# Editing a nanobody against a PIN domain protein

The target is a PIN domain-containing protein from Bacillota: MRILIDTNVIMDIIQRREPFFADSYQAFRKAIENDVECLISASAATDIFYILRKAFQSAQKAKDRIEQLSQLVTFADVQSVDIHTALMRSMPDFEDAVVDAVAERNGASYILTRNIKDFAGSSVPAITPTEFLKK

The starting nanobody, numbered sequentially along its chain: QVQLVESGGGLVQAGGSLRLSCAASGYNSAFWRMGWFRQAPGKEREGVAAMISSRGITLYADSVKGRFTISRDKGKNTVYLQMDSLKPEDTATYYCAAKNLLELFGSEYQWGQGTQVTVSS

Co-folded model of the target and the binder:
């Protein structure tokens, strides 16, 4: 099984964001322990870096976290075809439509996210960390 | 907590071989990076080889590629470093190290006690 992990779930873990940390952490742990292939959109790496660089006031600390993350997840390429696919989607947010397009092209079974409503109309079904833990 | 115990160091002639072992407990191969570092006197500790079993990833320093092989005995929870074609410049204290990769909020290496490898010319 393969899942795409939304940036917010990763940030819950990196920054210990309450009240979300426990479920996001345990969902990610469950996925890794059960040999679920975890994807993150490659474009998310620069978003994560930007957030972390500001939070840590250190480019090196931000890069260290990205490097650690890369040892557990695959950064899925974002291709021009994903942009074309996303433009055809009737989803609330274009960035989420691109995430859905990348997830679909990579054969992901779910998009792991806290924000199910953001993926209304997606091709790949969205699942919360809490729901994933019940599977 | 991970506990790491190294063995297999010693004195060997240049061109020879050694096999280092690291017995680990409290370790889950799915999300732990296991590896070997070395430190020669007066130098900084450097990474030699590492593995992450869940990703099928092995990593090697350029100076040891083709000569050193990291492997795992899944049943015994032991990590090995096979060192072939040893050179005097490989002389160092070798440390087994482990890092919990799931601790994205901040993770530090857990270290073994080290084992000495001396390669005579």
């Amino acid at each position: 099984m393969r899942i795409l992990i939304d940036t917010n779930v990763i940030m819950d873990i990196i920054q210990r964001r309450e009240p979300f940390f426990a479920d996001s952490y345990q969902a990610f742990r469950k996925a890794i322990e059960n040999d679920v292939e975890c994807l993150i959109s490659a474009s998310a790496a620069t978003d994560i870096f930007y957030i972390l660089r500001k939070a840590f006031q250190s480019a090196q600390k931000a890069k260290d976290r990205i490097e650690q993350l890369s040892q557990l997840v695959t950064f899925a390429d974002v291709q021009s075809v994903d942009i074309h696919t996303a433009l055809m989607r009737s989803m609330p947010d274009f960035e989420d439509a691109v995430v859905d397009a990348v997830a679909e092209r990579n054969g992901a079974s779910y998009i792991l996210t806290r924000n199910i409503k953001d993926f209304a109309g997606s091709s790949v079904p969205a699942i919360t960390p809490t729901e994933f833990l019940k599977k | 907590q991970v506990q790491l115990v190294e063995s297999g160091g010693g004195l060997v002639q240049a061109g020879g071989s050694l096999r280092l072992s690291c017995a680990a407990s409290g370790y889950n191969s799915a999300f732990w990076r296991m590896g070997w570092f070395r430190q020669a006197p007066g130098k900084e500790r450097e990474g030699v080889a590492a593995m992450i079993s869940s990703r099928g990833i092995t990593l090697y320093a350029d100076s040891v590629k083709g000569r050193f092989t990291i492997s795992r005995d899944k049943g015994k929870n032991t990590v090995y470093l096979q060192m072939d074609s040893l050179k005097p410049e490989d002389t160092a204290t070798y440390y087994c190290a482990a890092k919990n990769l799931l601790e994205l909020f901040g993770s530090e290496y857990q270290w073994g006690q080290g084992t000495q490898v001396t390669v005579s010319s």

Every structure and binding outcome here is predicted, not measured.

## Round 1: A30K+F105Y

Problem: Does A30K+F105Y reduce binding relative to the template (the best design so far)?

Solution: No, it increases predicted binding and becomes the template. In CDR1, K30 trades alanine's contact with target I32 for packing on E33 and a salt bridge to D35. In CDR3, Y105 keeps phenylalanine's contacts with target R16, F21 and R65 and adds I13, I14 and Y25. Either edit could be responsible.

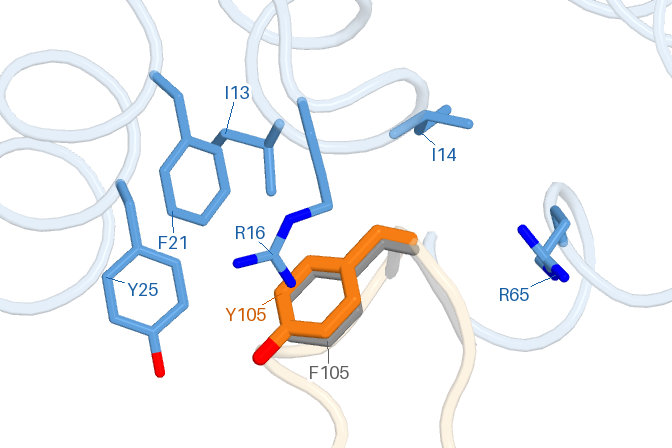
F105Y (old side chain gray, new orange) among target residues I13, I14, R16, F21 and Y25 (blue). Each close-up shows one of several predicted models, with close polar atoms joined by dashes; the text counts only contacts that most of the models share.

## Round 2: L101F+L102F+L104F+S107D

Problem: Could you tell me whether L101F+L102F+L104F+S107D improves affinity?

Solution: No, predicted affinity drops sharply, and no reliable pose emerges. These CDR3 leucines cover a largely hydrophobic target surface: L101 meets L72, L102 meets Y25 and F28, and L104 meets I13, I14 and L69. Rigid rings may not fit there. S107 only grazed target Q68.

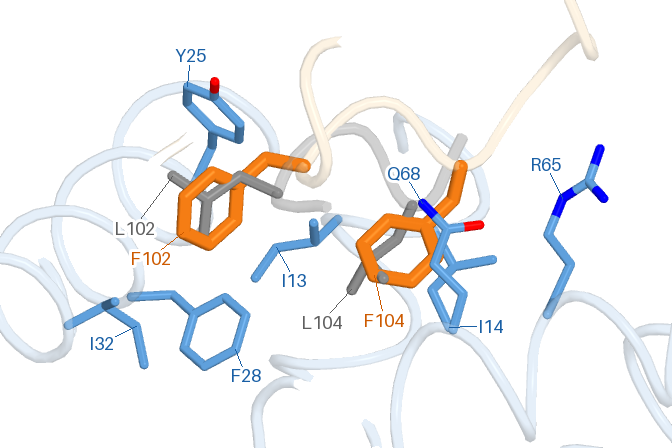
L104F and L102F with target I13, I14, Y25 and F28.

## Round 3: F31E+L104T+G106A

Problem: How would F31E+L104T+G106A change the interaction?

Solution: It would likely weaken it greatly, leaving the pose uncertain. F31E puts an acid where a ring lay against target I32 and acidic E33. L104T shortens a hydrophobic anchor, and G106A stiffens the backbone near target R65. Any could contribute.

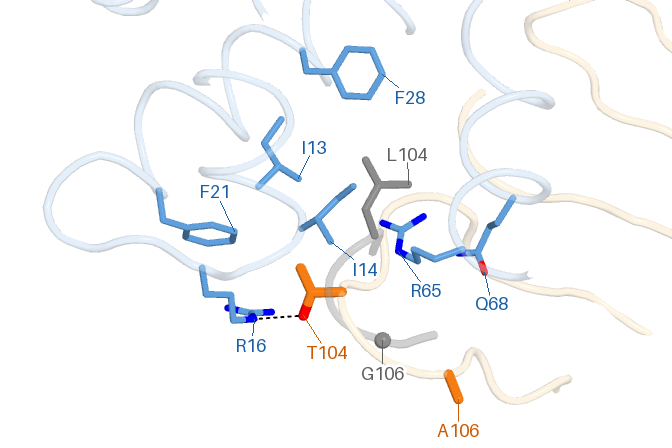
L104T and G106A with target I13, I14, F28 and R65.

## Round 4: N28H+F31S

Problem: Judge the N28H+F31S variant: does binding drop?

Solution: No, predicted binding climbs, making this the template. H28 has no stable contact, and S31 only brushes target I32 and L72, so the ring looks dispensable. In CDR2, R55 regains hydrogen bonds to target T74 and the S70 backbone. The smaller serine may let the binder settle differently.

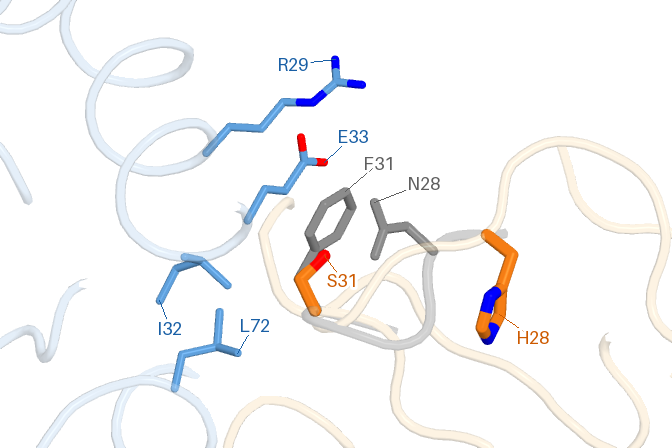
F31S and N28H with target R29, I32, E33 and L72.

## Round 5: S54A+N100D+L102A

Problem: I'm deciding whether to order S54A+N100D+L102A. Does it bind better or worse than the template?

Solution: Better, by prediction, so it takes over as the template. Where N100 made only glancing contact, D100 forms a salt bridge with target R29. A102 keeps target F28 and R29 but gives up Y25 and L72, while A54 changes little. Binder S29 and S31 gain hydrogen bonds to target R29, suggesting that polar pairing can outweigh lost bulk here.

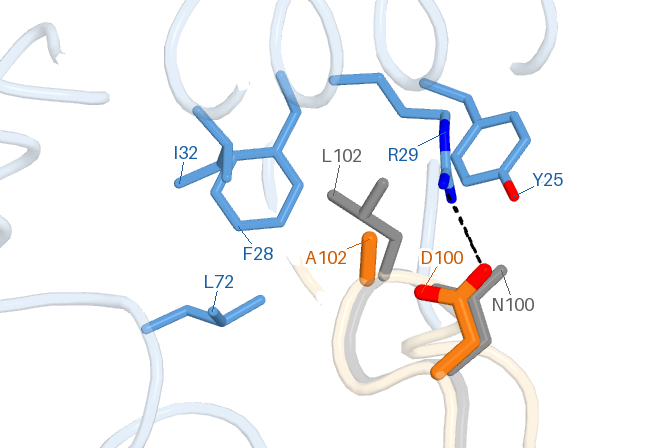
L102A and N100D with target Y25, F28, R29 and L72.

## Round 6: L101G+L104K+G106L

Problem: Would L101G+L104K+G106L be expected to raise or lower binding?

Solution: Lower it, most likely by a lot, and no dependable pose remains. Glycine removes the side chain resting on target Q71 and L72, while lysine brings charge to the site lined by target I13, I14, F28 and L69, where burying it is probably costly. L106 also adds bulk near target R65.

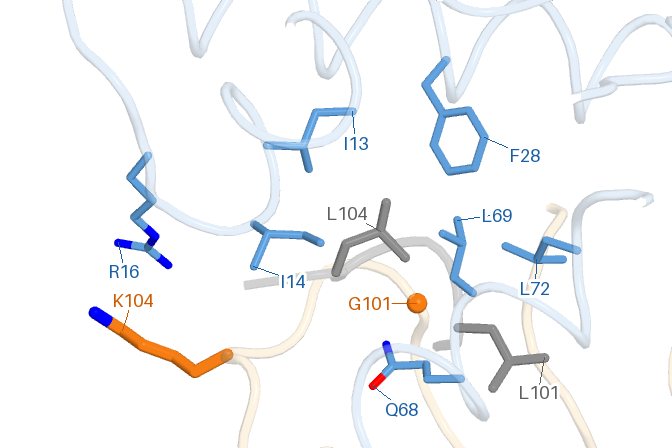
L104K and L101G overlaid on the template's pose, with target I13, I14, L69 and L72.

## Round 7: H28N+T58I

Problem: Does H28N+T58I reduce binding?

Solution: No, predicted binding holds, and the template stays. Neither binder position, in CDR1 or CDR2, makes lasting contact with the target before or after, which fits the neutral result.

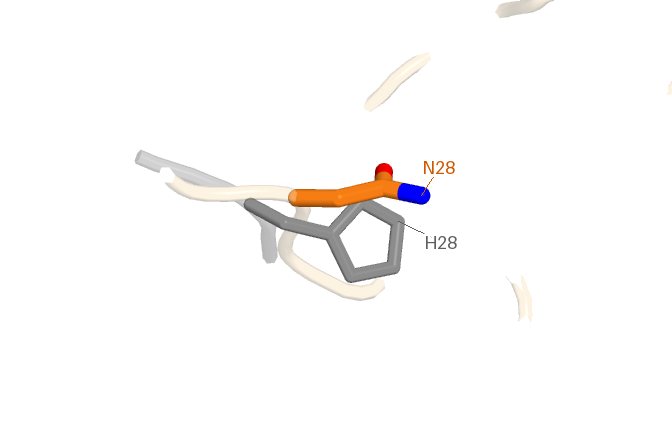
H28N, with no target residue close enough to draw.

## Round 8: R55N+D100K

Problem: Can you say whether R55N+D100K improves affinity?

Solution: No, predicted affinity falls steeply, without a trustworthy pose. Asparagine probably cannot match R55's reach to target T74 and the backbone of S70 and V73. D100K replaces the partner of target R29 with a like charge, which should repel it.

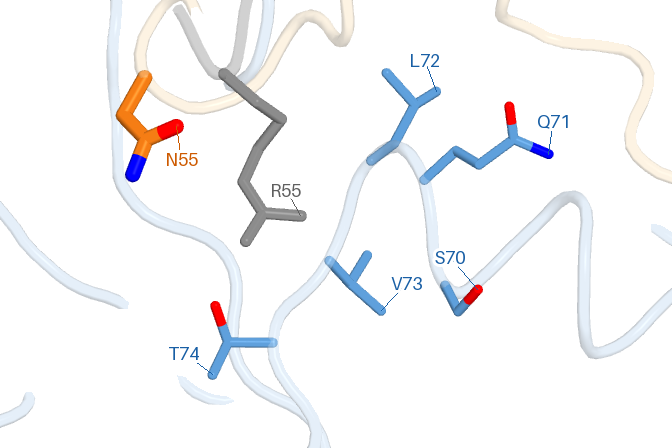
R55N overlaid on the template's pose, with target S70, L72, V73 and T74.

## Round 9: H28N+S29Y+M34I+E103A

Problem: How would H28N+S29Y+M34I+E103A change the interaction?

Solution: It is predicted to strengthen it, and this becomes the template. N28 now rests on target E33, which also gains a hydrogen bond from binder S31. A103 keeps the backbone hydrogen bond to target Q68, so glutamate seems unnecessary. However, Y29 loses serine's bonds to target R29 and E33, and I34 makes no steady contact. These mixed changes don't clearly explain the gain.

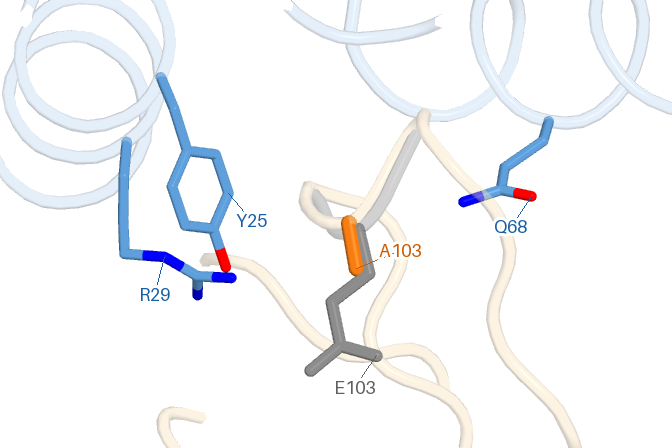
E103A with target Y25, R29 and Q68.

## Round 10: L101I+A102S

Problem: Judge L101I+A102S: does binding drop?

Solution: Yes, predicted binding drops, so the template stands. I101 keeps target Q68 and L72 but loses Q71, and S102 still touches target F28. Meanwhile, target R29 loses its links to binder D100 and S31. Even conservative edits may shift this loop enough to disturb neighboring polar pairs.

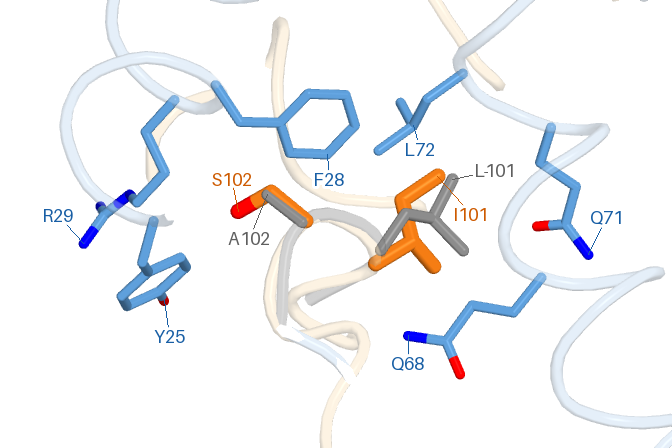
L101I and A102S with target F28, R29, Q68, Q71 and L72.

## Round 11: S31D+A102L+L104Q

Problem: I'm considering ordering S31D+A102L+L104Q. Does it bind better or worse?

Solution: Much worse, by prediction, with no convincing pose. S31D puts an acid where serine hydrogen-bonded to target E33, and A102L restores bulk beside target F28. L104Q brings a polar amide to the site formed by target I10, I13, I14, F28 and L69, plausibly a poor match.

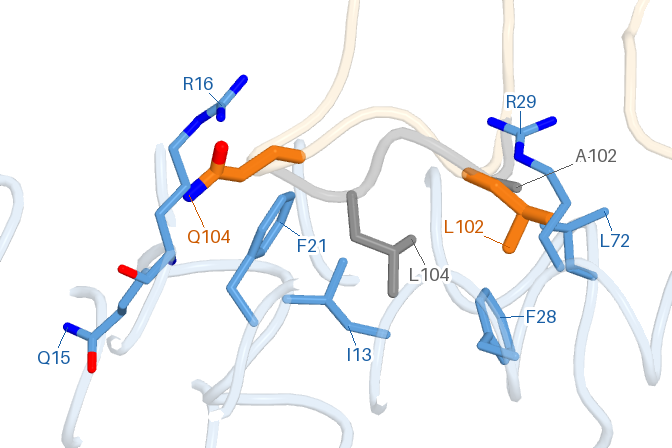
L104Q and A102L overlaid on the template's pose, with target I13, F21, F28 and R29.

## Round 12: S31L+D100P+L101N

Problem: Should S31L+D100P+L101N raise or lower binding?

Solution: Lower it severely, most likely, and the pose is unresolved. The side chains of L31 and P100 cannot supply the hydrogen bond and salt bridge that held target R29. N101 also offers target L72 a polar group in place of a greasy one.

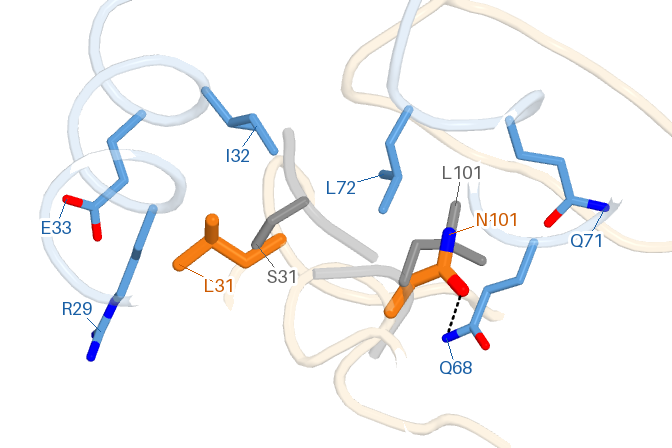
S31L and L101N with target R29, E33, Q71 and L72.

## Round 13: L101K+G106P

Problem: Does L101K+G106P reduce binding?

Solution: Yes, predicted binding is greatly reduced, and the model cannot place the binder reliably. Lysine brings charge to the spot where leucine lay on target Q71 and L72. Proline restricts the backbone near target R65 and may distort the loop carrying binder L104 and Y105.

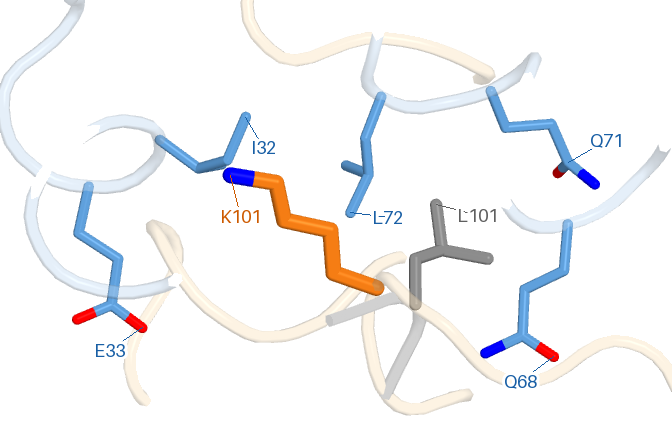
L101K overlaid on the template's pose, with target Q68, Q71 and L72.

## Round 14: W32E+I52T+D100S+G106Y

Problem: Would you tell me whether W32E+I52T+D100S+G106Y improves affinity?

Solution: No, predicted affinity plunges. S100 loses the salt bridge to target R29, T52 loosens its contact with target Q71, and E32 gives up tryptophan's light touch on target R29. Y106 gains a backbone hydrogen bond to target Q68, and binder R33 a salt bridge to target E67, but these apparently cannot compensate.

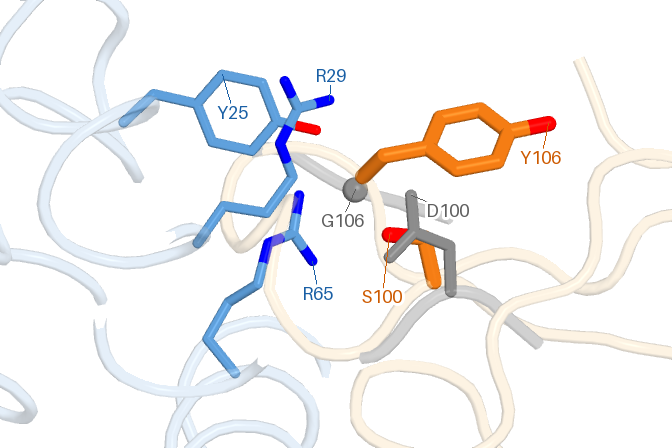
D100S and G106Y with target Y25, R29 and R65.

## Round 15: R33H+A102L+A103T

Problem: How would R33H+A102L+A103T change the interaction?

Solution: It is expected to weaken it considerably. H33 loses arginine's hydrogen bond to target Q71, while T103 keeps its backbone bond to target Q68. L102 spreads across target Y25, F28, R29, I32 and L72, yet binder S31 loses its bonds to target R29 and E33. Leucine worked in earlier templates but may crowd this polar arrangement.

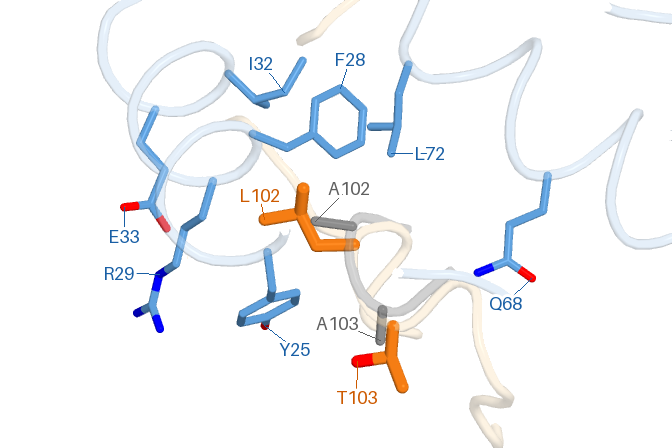
A102L and A103T with target Y25, F28, R29, I32 and Q68.

## Round 16: K30F+A103P+Y105V

Problem: Judge K30F+A103P+Y105V: does binding drop?

Solution: Yes, predicted binding drops heavily, and the template stays. F30 touches target I32, E33 and D35 but cannot form the salt bridge. V105 abandons tyrosine's packing on target I13, R16, F21 and Y25. P103 meets target Y25 but loses the backbone bond to Q68, and binder L104 loses its own to target R65, suggesting a displaced loop.

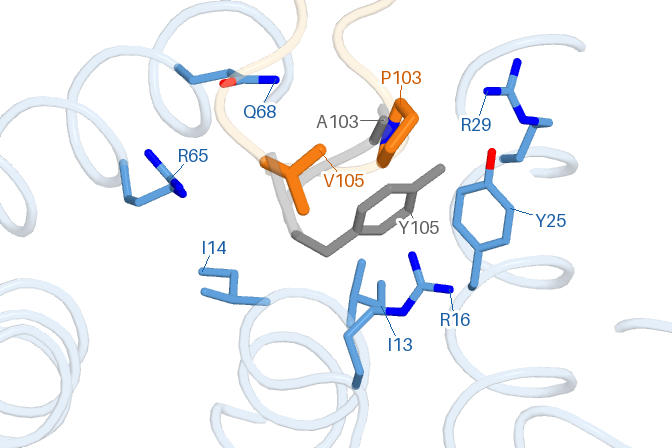
Y105V and A103P with target I13, R16, Y25, R65 and Q68.

## What this target wants

The round 9 design is best overall, with a confidently modelled interface and far better predicted binding than the start. It carries S29Y+A30K+F31S+M34I+S54A+N100D+L102A+E103A+F105Y.

Its sequence: QVQLVESGGGLVQAGGSLRLSCAASGYNYKSWRIGWFRQAPGKEREGVAAMISARGITLYADSVKGRFTISRDKGKNTVYLQMDSLKPEDTATYYCAAKDLAALYGSEYQWGQGTQVTVSS

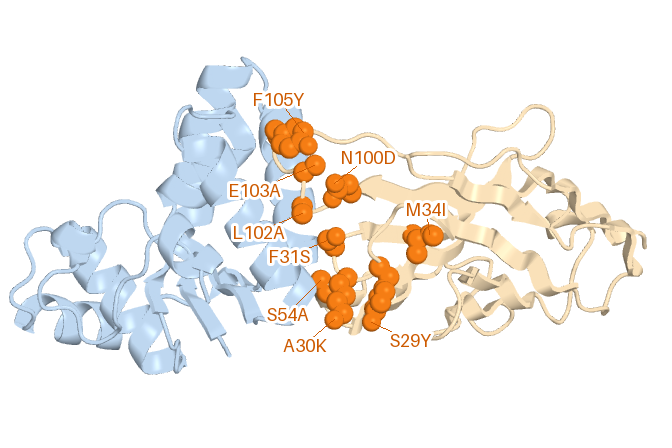
The final complex, with the target pale blue, the binder pale orange and side chains changed from the start as orange spheres.

Edits always came in groups, so these preferences are inferences. The predictions favor a hydrophobic CDR3 anchor: L104 against target I10, I13, I14, F28 and L69, L101 on target Q71 and L72, and aromatic Y105 beside target R16, F21 and Y25. The loop's backbone hydrogen-bonds to target R65 and Q68, with small residues favored at binder positions 102, 103 and 106.

Around that anchor, they favor matched polar partners: acidic D100 for target R29, basic K30 for target D35, and small S31 for target R29 and E33. Long arginines complete the set, with R33 reaching target Q71 and R55 the backbone of target S70 and V73.

The predictions argue against replacing binder L101, L104 or G106, removing the charge of D100, or swapping S31 for an acid or leucine. Above all, they discourage adding packing at the cost of these polar links.